Engineer: How does this 64-residue minibinder sit on its target, the transcriptional regulator MraZ from Lentisphaerota?

The target sequence is MEGNSSNNAIETLYAGEFTHSMDSQRRVAIPSEWRAKDGDNRFYVLPGRHNAVQLMPYHTFKSMAERLKKVSSVDPKASLALAKLGASSRECLPDKQGRVHIPEQLLEHAQIKRGSDVDSELVMVGVFNSIQIWSTANWSRQQMSYEEMLDVVQSIDEIK

The starting design is DDEDEELEEELTRILERFFEEGYDDEDAYLDLFEFLNERYFGDDRSFDIFLRVYERLARRFRRR

Modelled complex:
């Protein structure tokens, strides 16, 4: 019986790591593995942790915004941060070649250099519900932080 | 239940540190928002526990 596949809905899961060159117009191609076949490829680009840039599909961005609105209802200082996050976020529509434009302010946040005649290299990392964009230098430095996260998990097990 | 109590205690320690270190820092709120998106993706029960702890602590630190 094949009629029960409806619960495996069409959400794209982003996994993997790709190194890409950004062109002179600040565009980078989203790997074809990460583009929806039904044509719903709306993304938002926004600042993230560790000087990374987040590239979120529309549904992930909407879900996050709903949760952040709940936080802001109980913490007025979170309302200002939410407003500034919204102001720093931009809709990205890939062109026919699957390229998205990254605003210069977000490239500055990511510390992706724009001072050479050569296209800048960046790393795109799938984090399941979204994509992270990193400079290659910053990405290579983060491997030790995973060991720190494992230490937190180990500490939780010791509490039990 | 016991798992919820353990999560609540853990979240209390994390959020106390957040409010002590990041109360007026916009980058700290961005870190918190990304933490929430990563940790509670698809888990409404844990997010509800987080929100209860967050509200309690936000009120405590607001009075300062």
């Amino acid at each position: 019986m094949e009629g029960n596949s409806s619960n495996n809905a069409i959400e794209t899961l982003y996994a993997g790591e790709f190194t890409h060159s950004m062109d002179s117009q600040r565009r980078v191609a989203i790997p074809s593995e990460w583009r929806a076949k039904d044509g719903d490829n709306r993304f938002y680009v926004l600042p993230g942790r560790h000087n990374a840039v987040q590239l979120m599909p529309y549904h992930t961005f909407k879900s996050m915004a709903e949760r952040l609105k709940k936080v802001s209802s109980v913490d007025p200082k979170a309302s200002l941060a939410l407003a500034k996050l919204g102001a720093s976020s931009r809709e990205c529509l890939p062109d026919k070649q699957g390229r998205v434009h990254i605003p210069e302010q977000l490239l500055e946040h990511a510390q992706i250099k724009r001072g050479s005649d050569v296209d800048s290299e960046l790393v795109m990392v799938g984090v399941f519900n979204s994509i992270q964009i990193w400079s290659t230098a910053n990405w290579s430095r983060q491997q030790m932080s995973y060991e720190e996260m494992l230490d937190v998990v180990q500490s939780i097990d010791e509490i039990k | 239940d016991d798992e919820d109590e353990e999560l609540e205690e853990e979240l209390t320690r994390i959020l106390e540190r957040f409010f002590e270190e990041g109360y007026d820092d916009e980058d700290a709120y961005l870190d918190l928002f990304e933490f929430l998106n990563e940790r509670y993706f698809g888990d409404d029960r844990s997010f509800d526990i987080f929100l209860r702890v967050y509200e309690r602590l936000a009120r405590r630190f607001r009075r300062r």

Analyst: All structures and binding changes here come from computed predictions, not measurements. The binder's second and third helices lie against a largely helical patch of the target. Binder F33, F47, F50 and L51 cover target L68 and V71, while binder Y29 and L30 reach target A78, A81 and L85. Around this hydrophobic centre, binder Y29, Y54 and R62 make polar contacts with target D75, and binder D44 pairs with target R67.

Engineer: With that as the parent sequence, what does D31E+F33A+A58L do?

Analyst: In helix 2, D31 rests against target R49 and F33 against target L68; in helix 3, A58 grazes target D75. Predicted affinity decreases sharply. The binder has no reliable placement, and although losing the aromatic ring is a plausible cause, this design alone cannot separate the swaps.

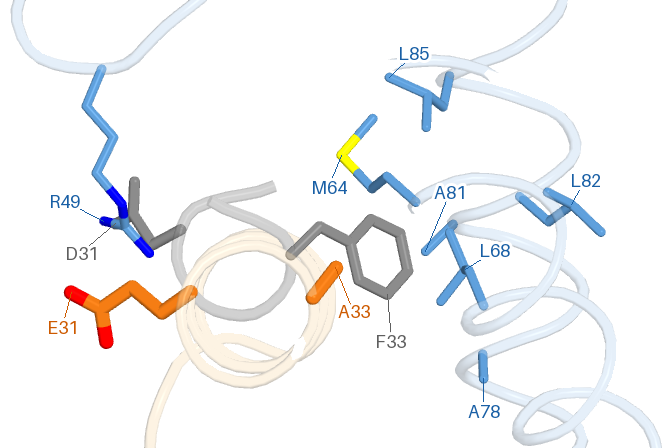
F33A and D31E are shown near target R49, L68 and L85, with old side chains gray, new ones orange and target residues blue. These views use one predicted model apiece and draw its polar contacts as dashes; the description keeps to bonds found in a majority of the models.

Engineer: What about F19N+Y54W+R62D?

Analyst: F19, in helix 1, has no consistent target contact. In helix 3, Y54 touches target V71 and hydrogen-bonds to target D75, with which binder R62 forms a salt bridge. The combination is predicted to be deleterious, and its pose is uncertain. It may suffer from replacing two partners of target D75 while bringing a like charge nearby.

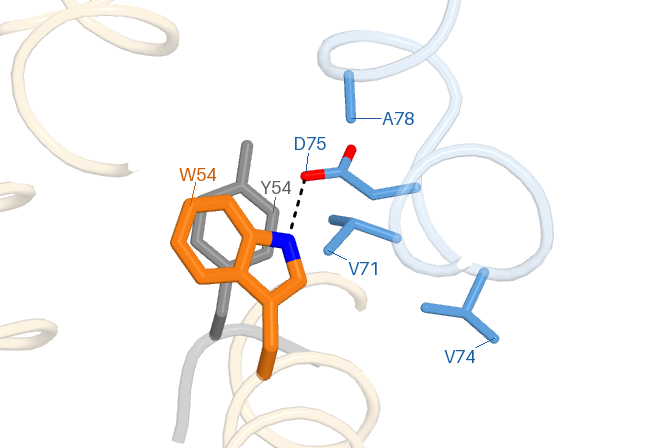
Y54W is shown with target V71, V74, D75 and A78.

Engineer: And L30M, where the helix 2 leucine leans on target L85?

Analyst: Predicted affinity decreases greatly. No dependable pose emerges, so I can only infer that branched leucine fits here better than the longer, more flexible methionine.

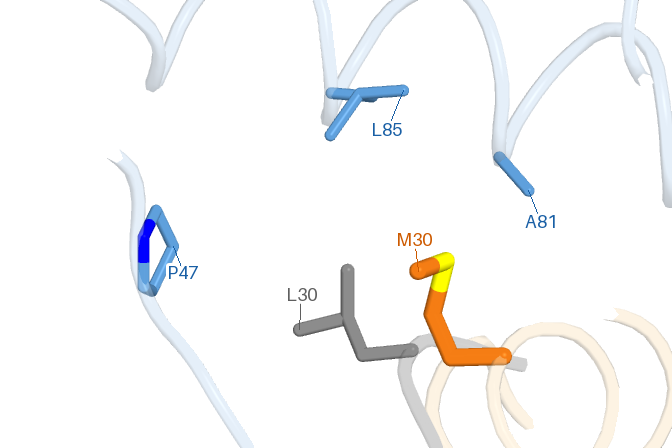
L30M appears beside target P47, A81 and L85.

Engineer: What happens with F33A alone, removing the ring that meets target L68?

Analyst: It is predicted to be strongly deleterious, leaving no convincing binding mode. This swap is thus enough for a large loss by itself, probably because a methyl group cannot cover the target's hydrophobic centre.

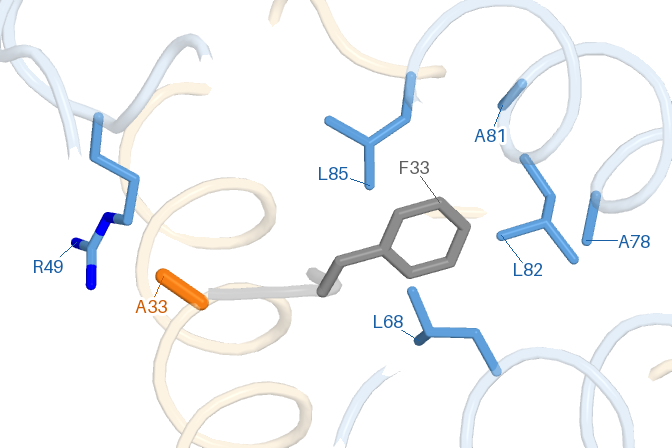
F33A is overlaid on the parent's pose near target L68, A81 and L85.

Engineer: How does F47Y fare in helix 3?

Analyst: F47 nestles among target R67, K70 and V71. There is a large decrease in predicted affinity. The placement becomes unclear; perhaps the added hydroxyl is crowded, or buried without a hydrogen-bond partner.

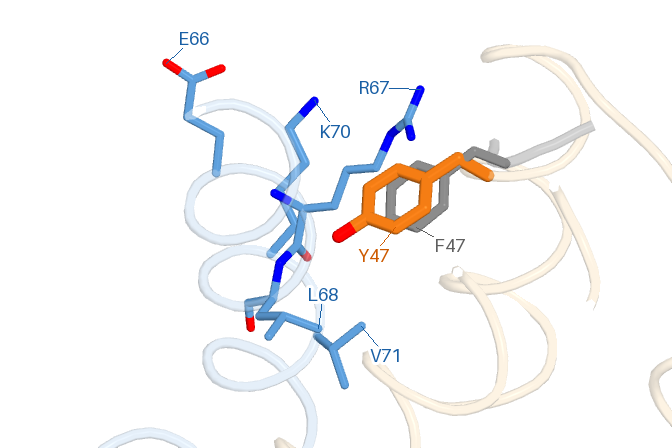
F47Y is overlaid on the parent's pose beside target R67, K70 and V71.

Engineer: Further along that helix, E55 lies against target V74. What does E55W do?

Analyst: Predicted affinity decreases steeply, and there is no trustworthy pose to inspect. The indole may be too bulky for this spot, even beside a hydrophobic neighbour.

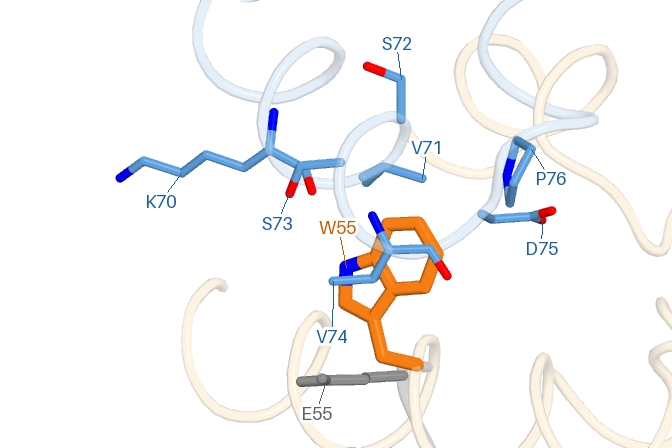
E55W is overlaid on the parent's pose near target V71, V74 and D75.

Engineer: And A58Y, at the helix 3 alanine that just brushes target D75?

Analyst: Predicted affinity increases, and this becomes the parent sequence. Y58 lies against target V74 and D75. The binder shifts, and its R62 loses the salt bridge to target D75. The ring probably covers enough surface beyond alanine's reach to outweigh that loss.

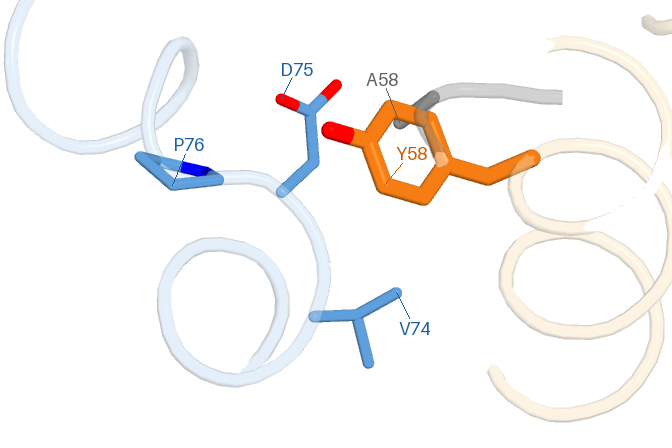
A58Y is shown with target V74, D75 and P76.

Engineer: On that new parent, what does F33W do?

Analyst: F33 now contacts target M64, R67 and L68. The swap is predicted to be highly deleterious, with no settled pose. Since alanine also fares badly, the site seems to need something close to phenylalanine in size and shape.

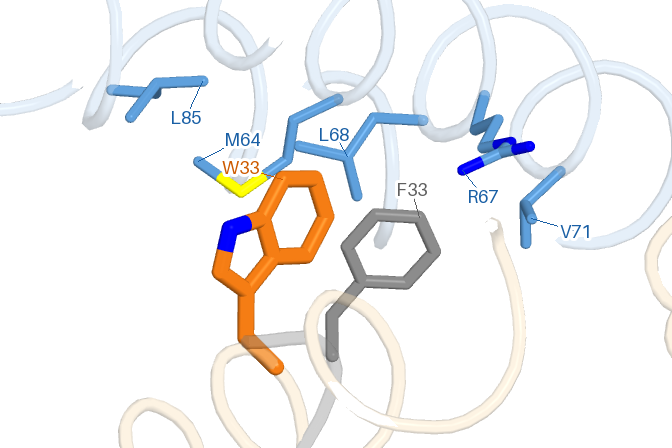
F33W is overlaid on the parent's pose among target M64, R67 and L68.

Engineer: What about D31E alone, lengthening the acid beside target R49?

Analyst: It is predicted to be neutral and is not kept. E31 only skims target R49. Binder E26 gains contact with target L80, while binder Y23 leaves target K77 and binder Y29 leaves target A81. These small changes may balance out.

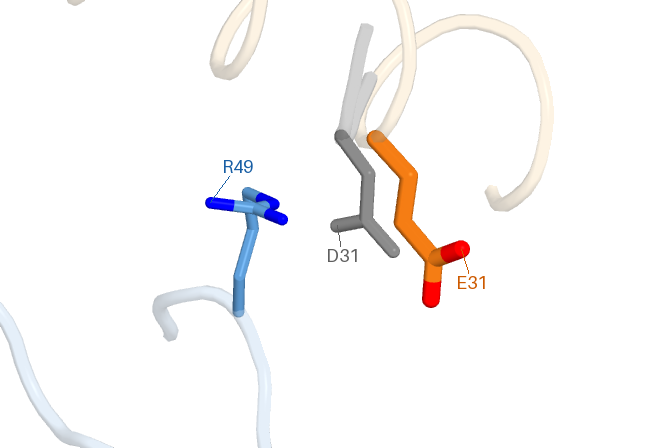
D31E is shown next to target R49.

Engineer: R13, in helix 1, has no regular contact with the target. What follows from R13Y?

Analyst: Predicted affinity decreases. Y13 makes no lasting contact either, but the binder moves. Its F33, N37 and F41 lose contacts with target R67, while backbone hydrogen bonds link binder N37 to target N129 and binder Y40 to target R67. The effect looks indirect, and the contacts do not explain the movement.

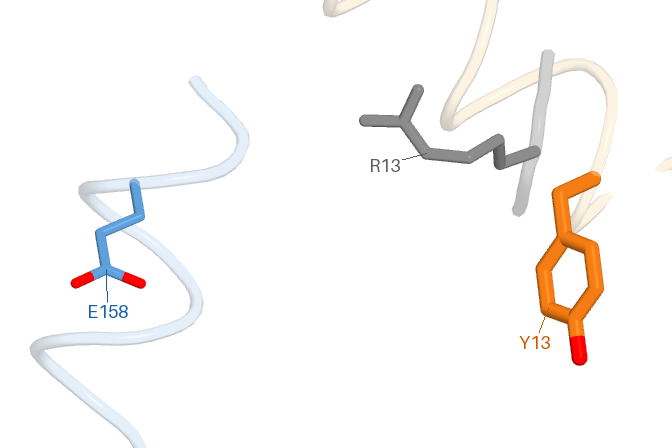
R13Y is shown with target E158.

Engineer: How about D31Q+E38L+F41Y?

Analyst: D31 meets target R49, E38 in helix 2 grazes target V127 and N129, and loop residue F41 rests on target R67. Predicted affinity is essentially unchanged, so the parent sequence stays. Q31 still meets target R49, L38 brushes target N129, and Y41 turns to target H59, T60 and S63. Backbone hydrogen bonds from binder Y40 and D43 to target R67 may compensate for the ring's departure.

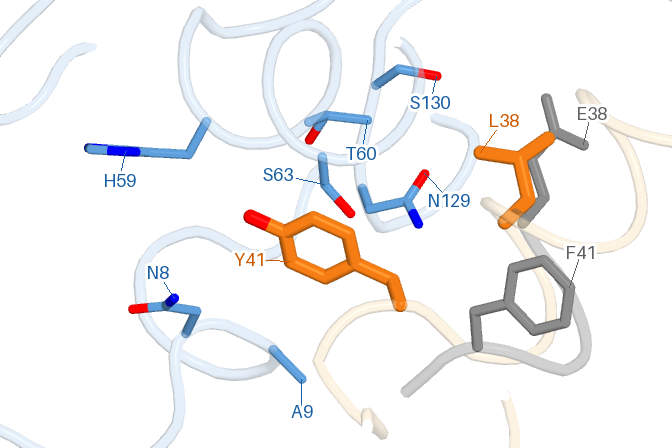
F41Y and E38L appear near target H59, T60, S63 and N129.

Engineer: What does Y54D do, replacing the tyrosine that touches target V71 and hydrogen-bonds to target D75?

Analyst: Predicted affinity decreases drastically, and the binder cannot be placed with confidence. Aspartate likely both uncovers the valine and repels the target's carboxylate.

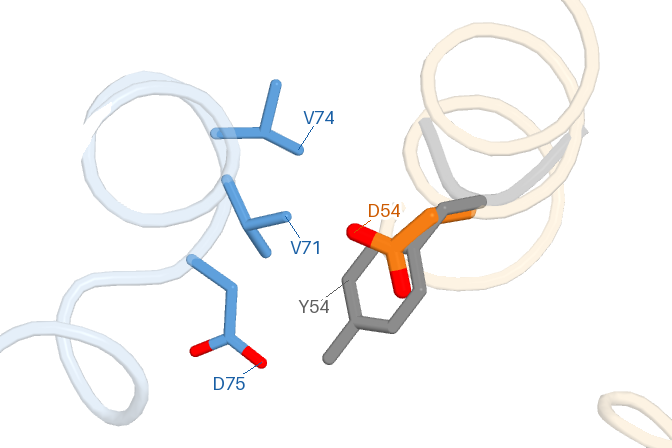
Y54D is overlaid on the parent's pose beside target V71, V74 and D75.

Engineer: And D27N+F41H+Y58H?

Analyst: D27, in helix 2, forms a salt bridge with target K84; F41 touches target R67, and Y58 covers target V74 and D75. Together the swaps are predicted to be deleterious. N27 loses steady contact, H41 moves to target T60 and N129, and H58 hydrogen-bonds to target D75 and the backbone of target V74. The new bonds may not repay the lost charge pair and packing, though no single swap can be blamed.

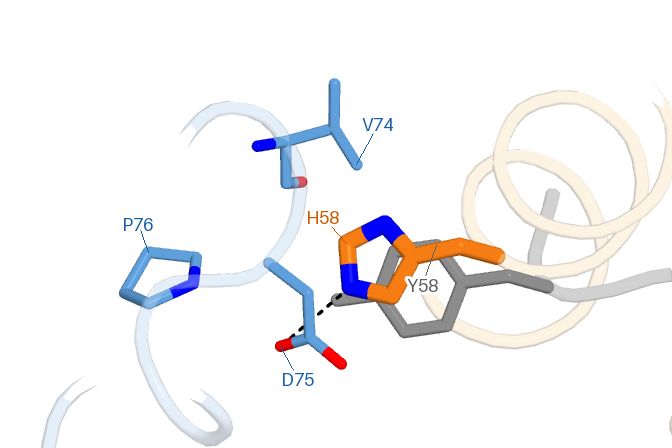
Y58H is shown against target V74, D75 and P76.

Engineer: L30 now sits on target A81. What about L30Y?

Analyst: This design shows a decrease in predicted affinity. Y30 finds no stable contact with the target. Taken with the methionine result, that suggests leucine's compact shape matters more than added bulk.

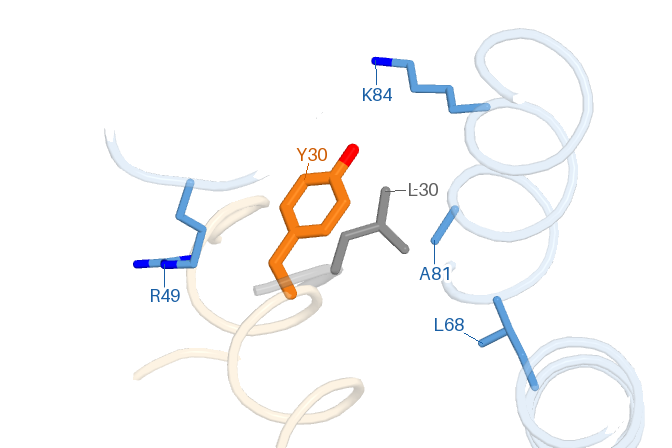
L30Y appears with target R49, L68, A81 and K84.

Engineer: What about its helix 2 neighbour, with Y29F?

Analyst: Y29 lies along target K77, A78 and A81. The swap is predicted to be beneficial and joins the parent sequence. F29 contacts target L68, A78 and A81, and binder N37 gains contact with target M64. Without its hydroxyl, the ring probably settles more easily into the hydrophobic centre.

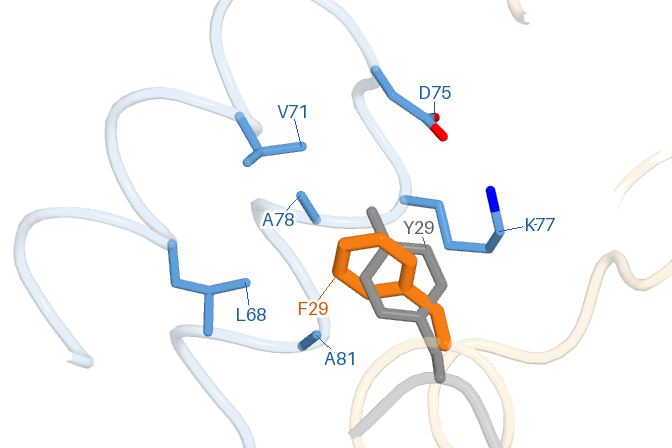
Y29F is shown among target L68, K77, A78 and A81.

Engineer: And D43S, at a loop residue that scarcely reaches target R67?

Analyst: Predicted affinity stays about level, and the swap is not carried forward. S43 has a backbone hydrogen bond with target R67, and binder F35 meets target R49. These peripheral contacts apparently add little.

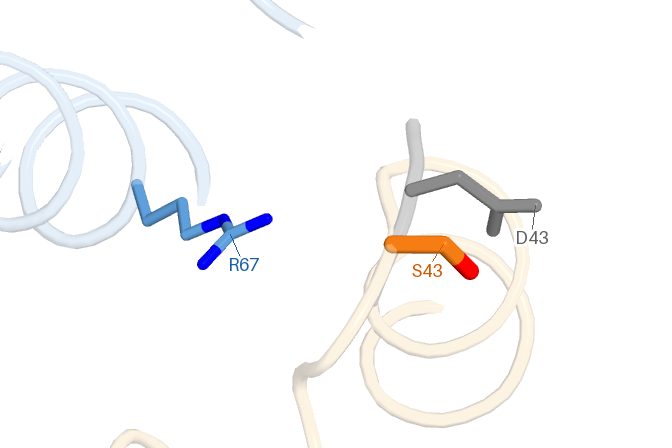
D43S is shown beside target R67.

Engineer: What does E34R+N37D+R59E do?

Analyst: In helix 2, E34 now only brushes target R49, M64 and L85, while N37 touches target M64 and hydrogen-bonds to target R67. R59, in helix 3, has no persistent contact. Predicted affinity increases, and all three swaps enter the parent sequence.

R34 lies on target L46 and hydrogen-bonds to target Q54 and the backbone of target P47. D37 stays on target M64 and forms a salt bridge with target R67, which loses its hydrogen bond with binder F41 and its salt bridge with binder D44. E59 remains off the interface. Arginine's reach into the target's strands and the new charge pair are plausible contributors, but neither is isolated.

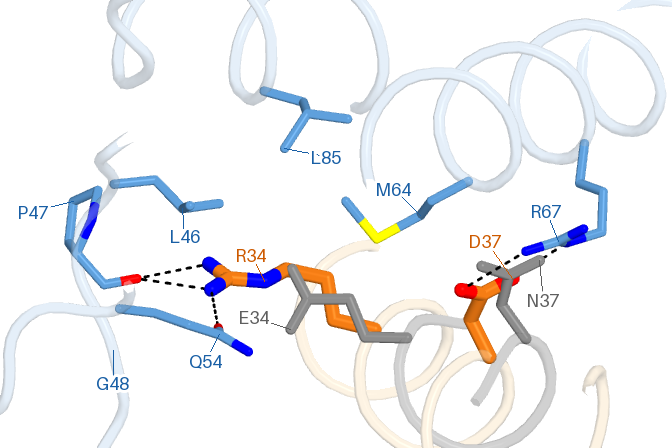
E34R and N37D appear with target L46, P47, Q54, M64 and R67.

Engineer: How does Y23Q+Y40V+Y58V fare?

Analyst: Loop residue Y23 now hydrogen-bonds to target D75 and leans on target K77. Y40, in helix 2, has no regular contact, and Y58 covers target V74 and D75. The design is predicted to be severely deleterious and has no reliable pose. Removing two rings around target D75 may be responsible, though valine could also weaken the binder's helices.

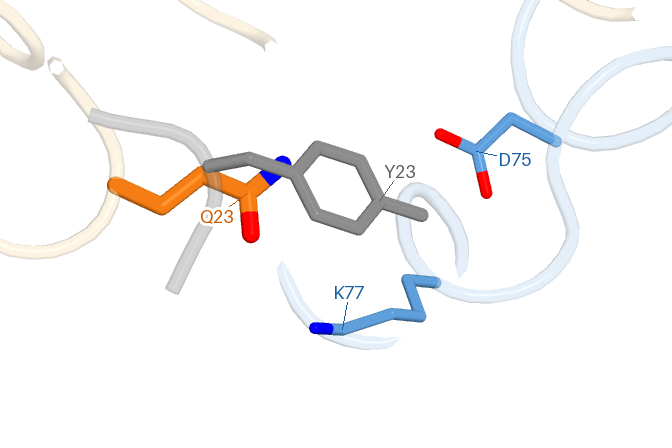
Y23Q is overlaid on the parent's pose near target D75 and K77.

Engineer: And Y23L alone, at that same contact with target D75 and K77?

Analyst: It is predicted to be neutral, so the parent keeps tyrosine. L23 only grazes target K77, but binder F29 picks up that residue, and binder E26 and D27 settle against target K84. Those neighbours may make up for the lost hydrogen bond.

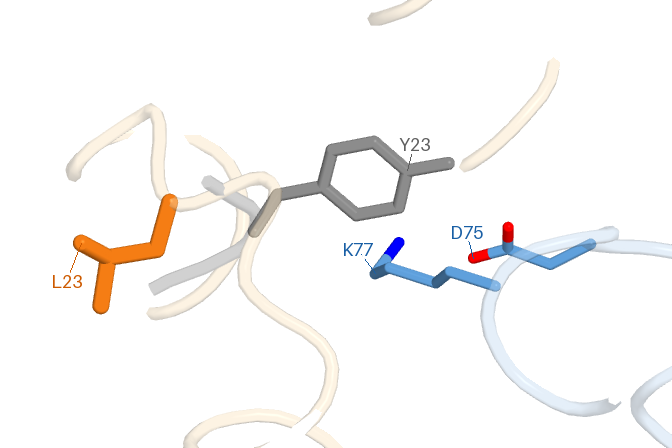
Y23L is shown with target D75 and K77.

Engineer: Which design comes out best overall?

Analyst: The one carrying Y29F+E34R+N37D+A58Y+R59E. Its predicted affinity is far above that of the starting design, and its interface is modelled with confidence.

Its sequence is DDEDEELEEELTRILERFFEEGYDDEDAFLDLFRFLDERYFGDDRSFDIFLRVYERLYERFRRR

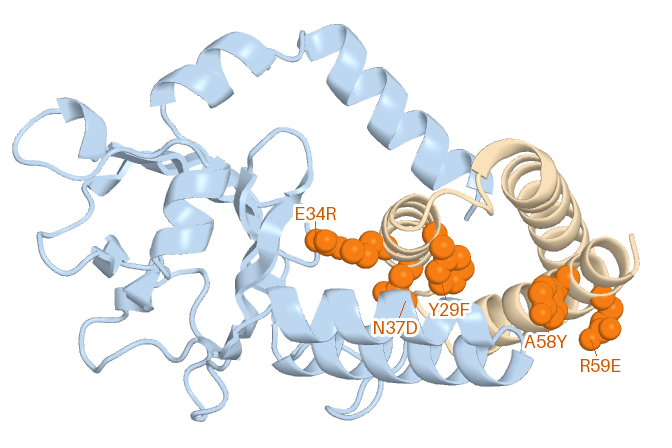
The whole final complex shows the target in pale blue and the binder in pale orange, with side chains that differ from the start as orange spheres.

Engineer: So what does this target want from a binder?

Analyst: The predictions favor a closely fitted hydrophobic centre, with binder F29, L30, F33, F47 and L51 over target L68, V71, A78, A81 and L85. Phenylalanine is preferred to tyrosine at 29 and 47, and to alanine or tryptophan at 33. Beside that centre, they favor tyrosines at 54 and 58, covering target V71, V74 and D75, with binder Y54 supplying a hydrogen bond.

At the rim, the favored design sets binder E26 and D27 against target K84, binder D37 against target R67, and binder R34 against the target's strands, although the support comes from modelled contacts and combined swaps. Binder positions 23, 31 and 43 tolerate some change.

The predictions argue against methionine or tyrosine at 30, tryptophan at 55, and an acid at 54 facing target D75. Even a position off the interface, such as binder 13, deserves care, because a swap there can shift the modelled pose.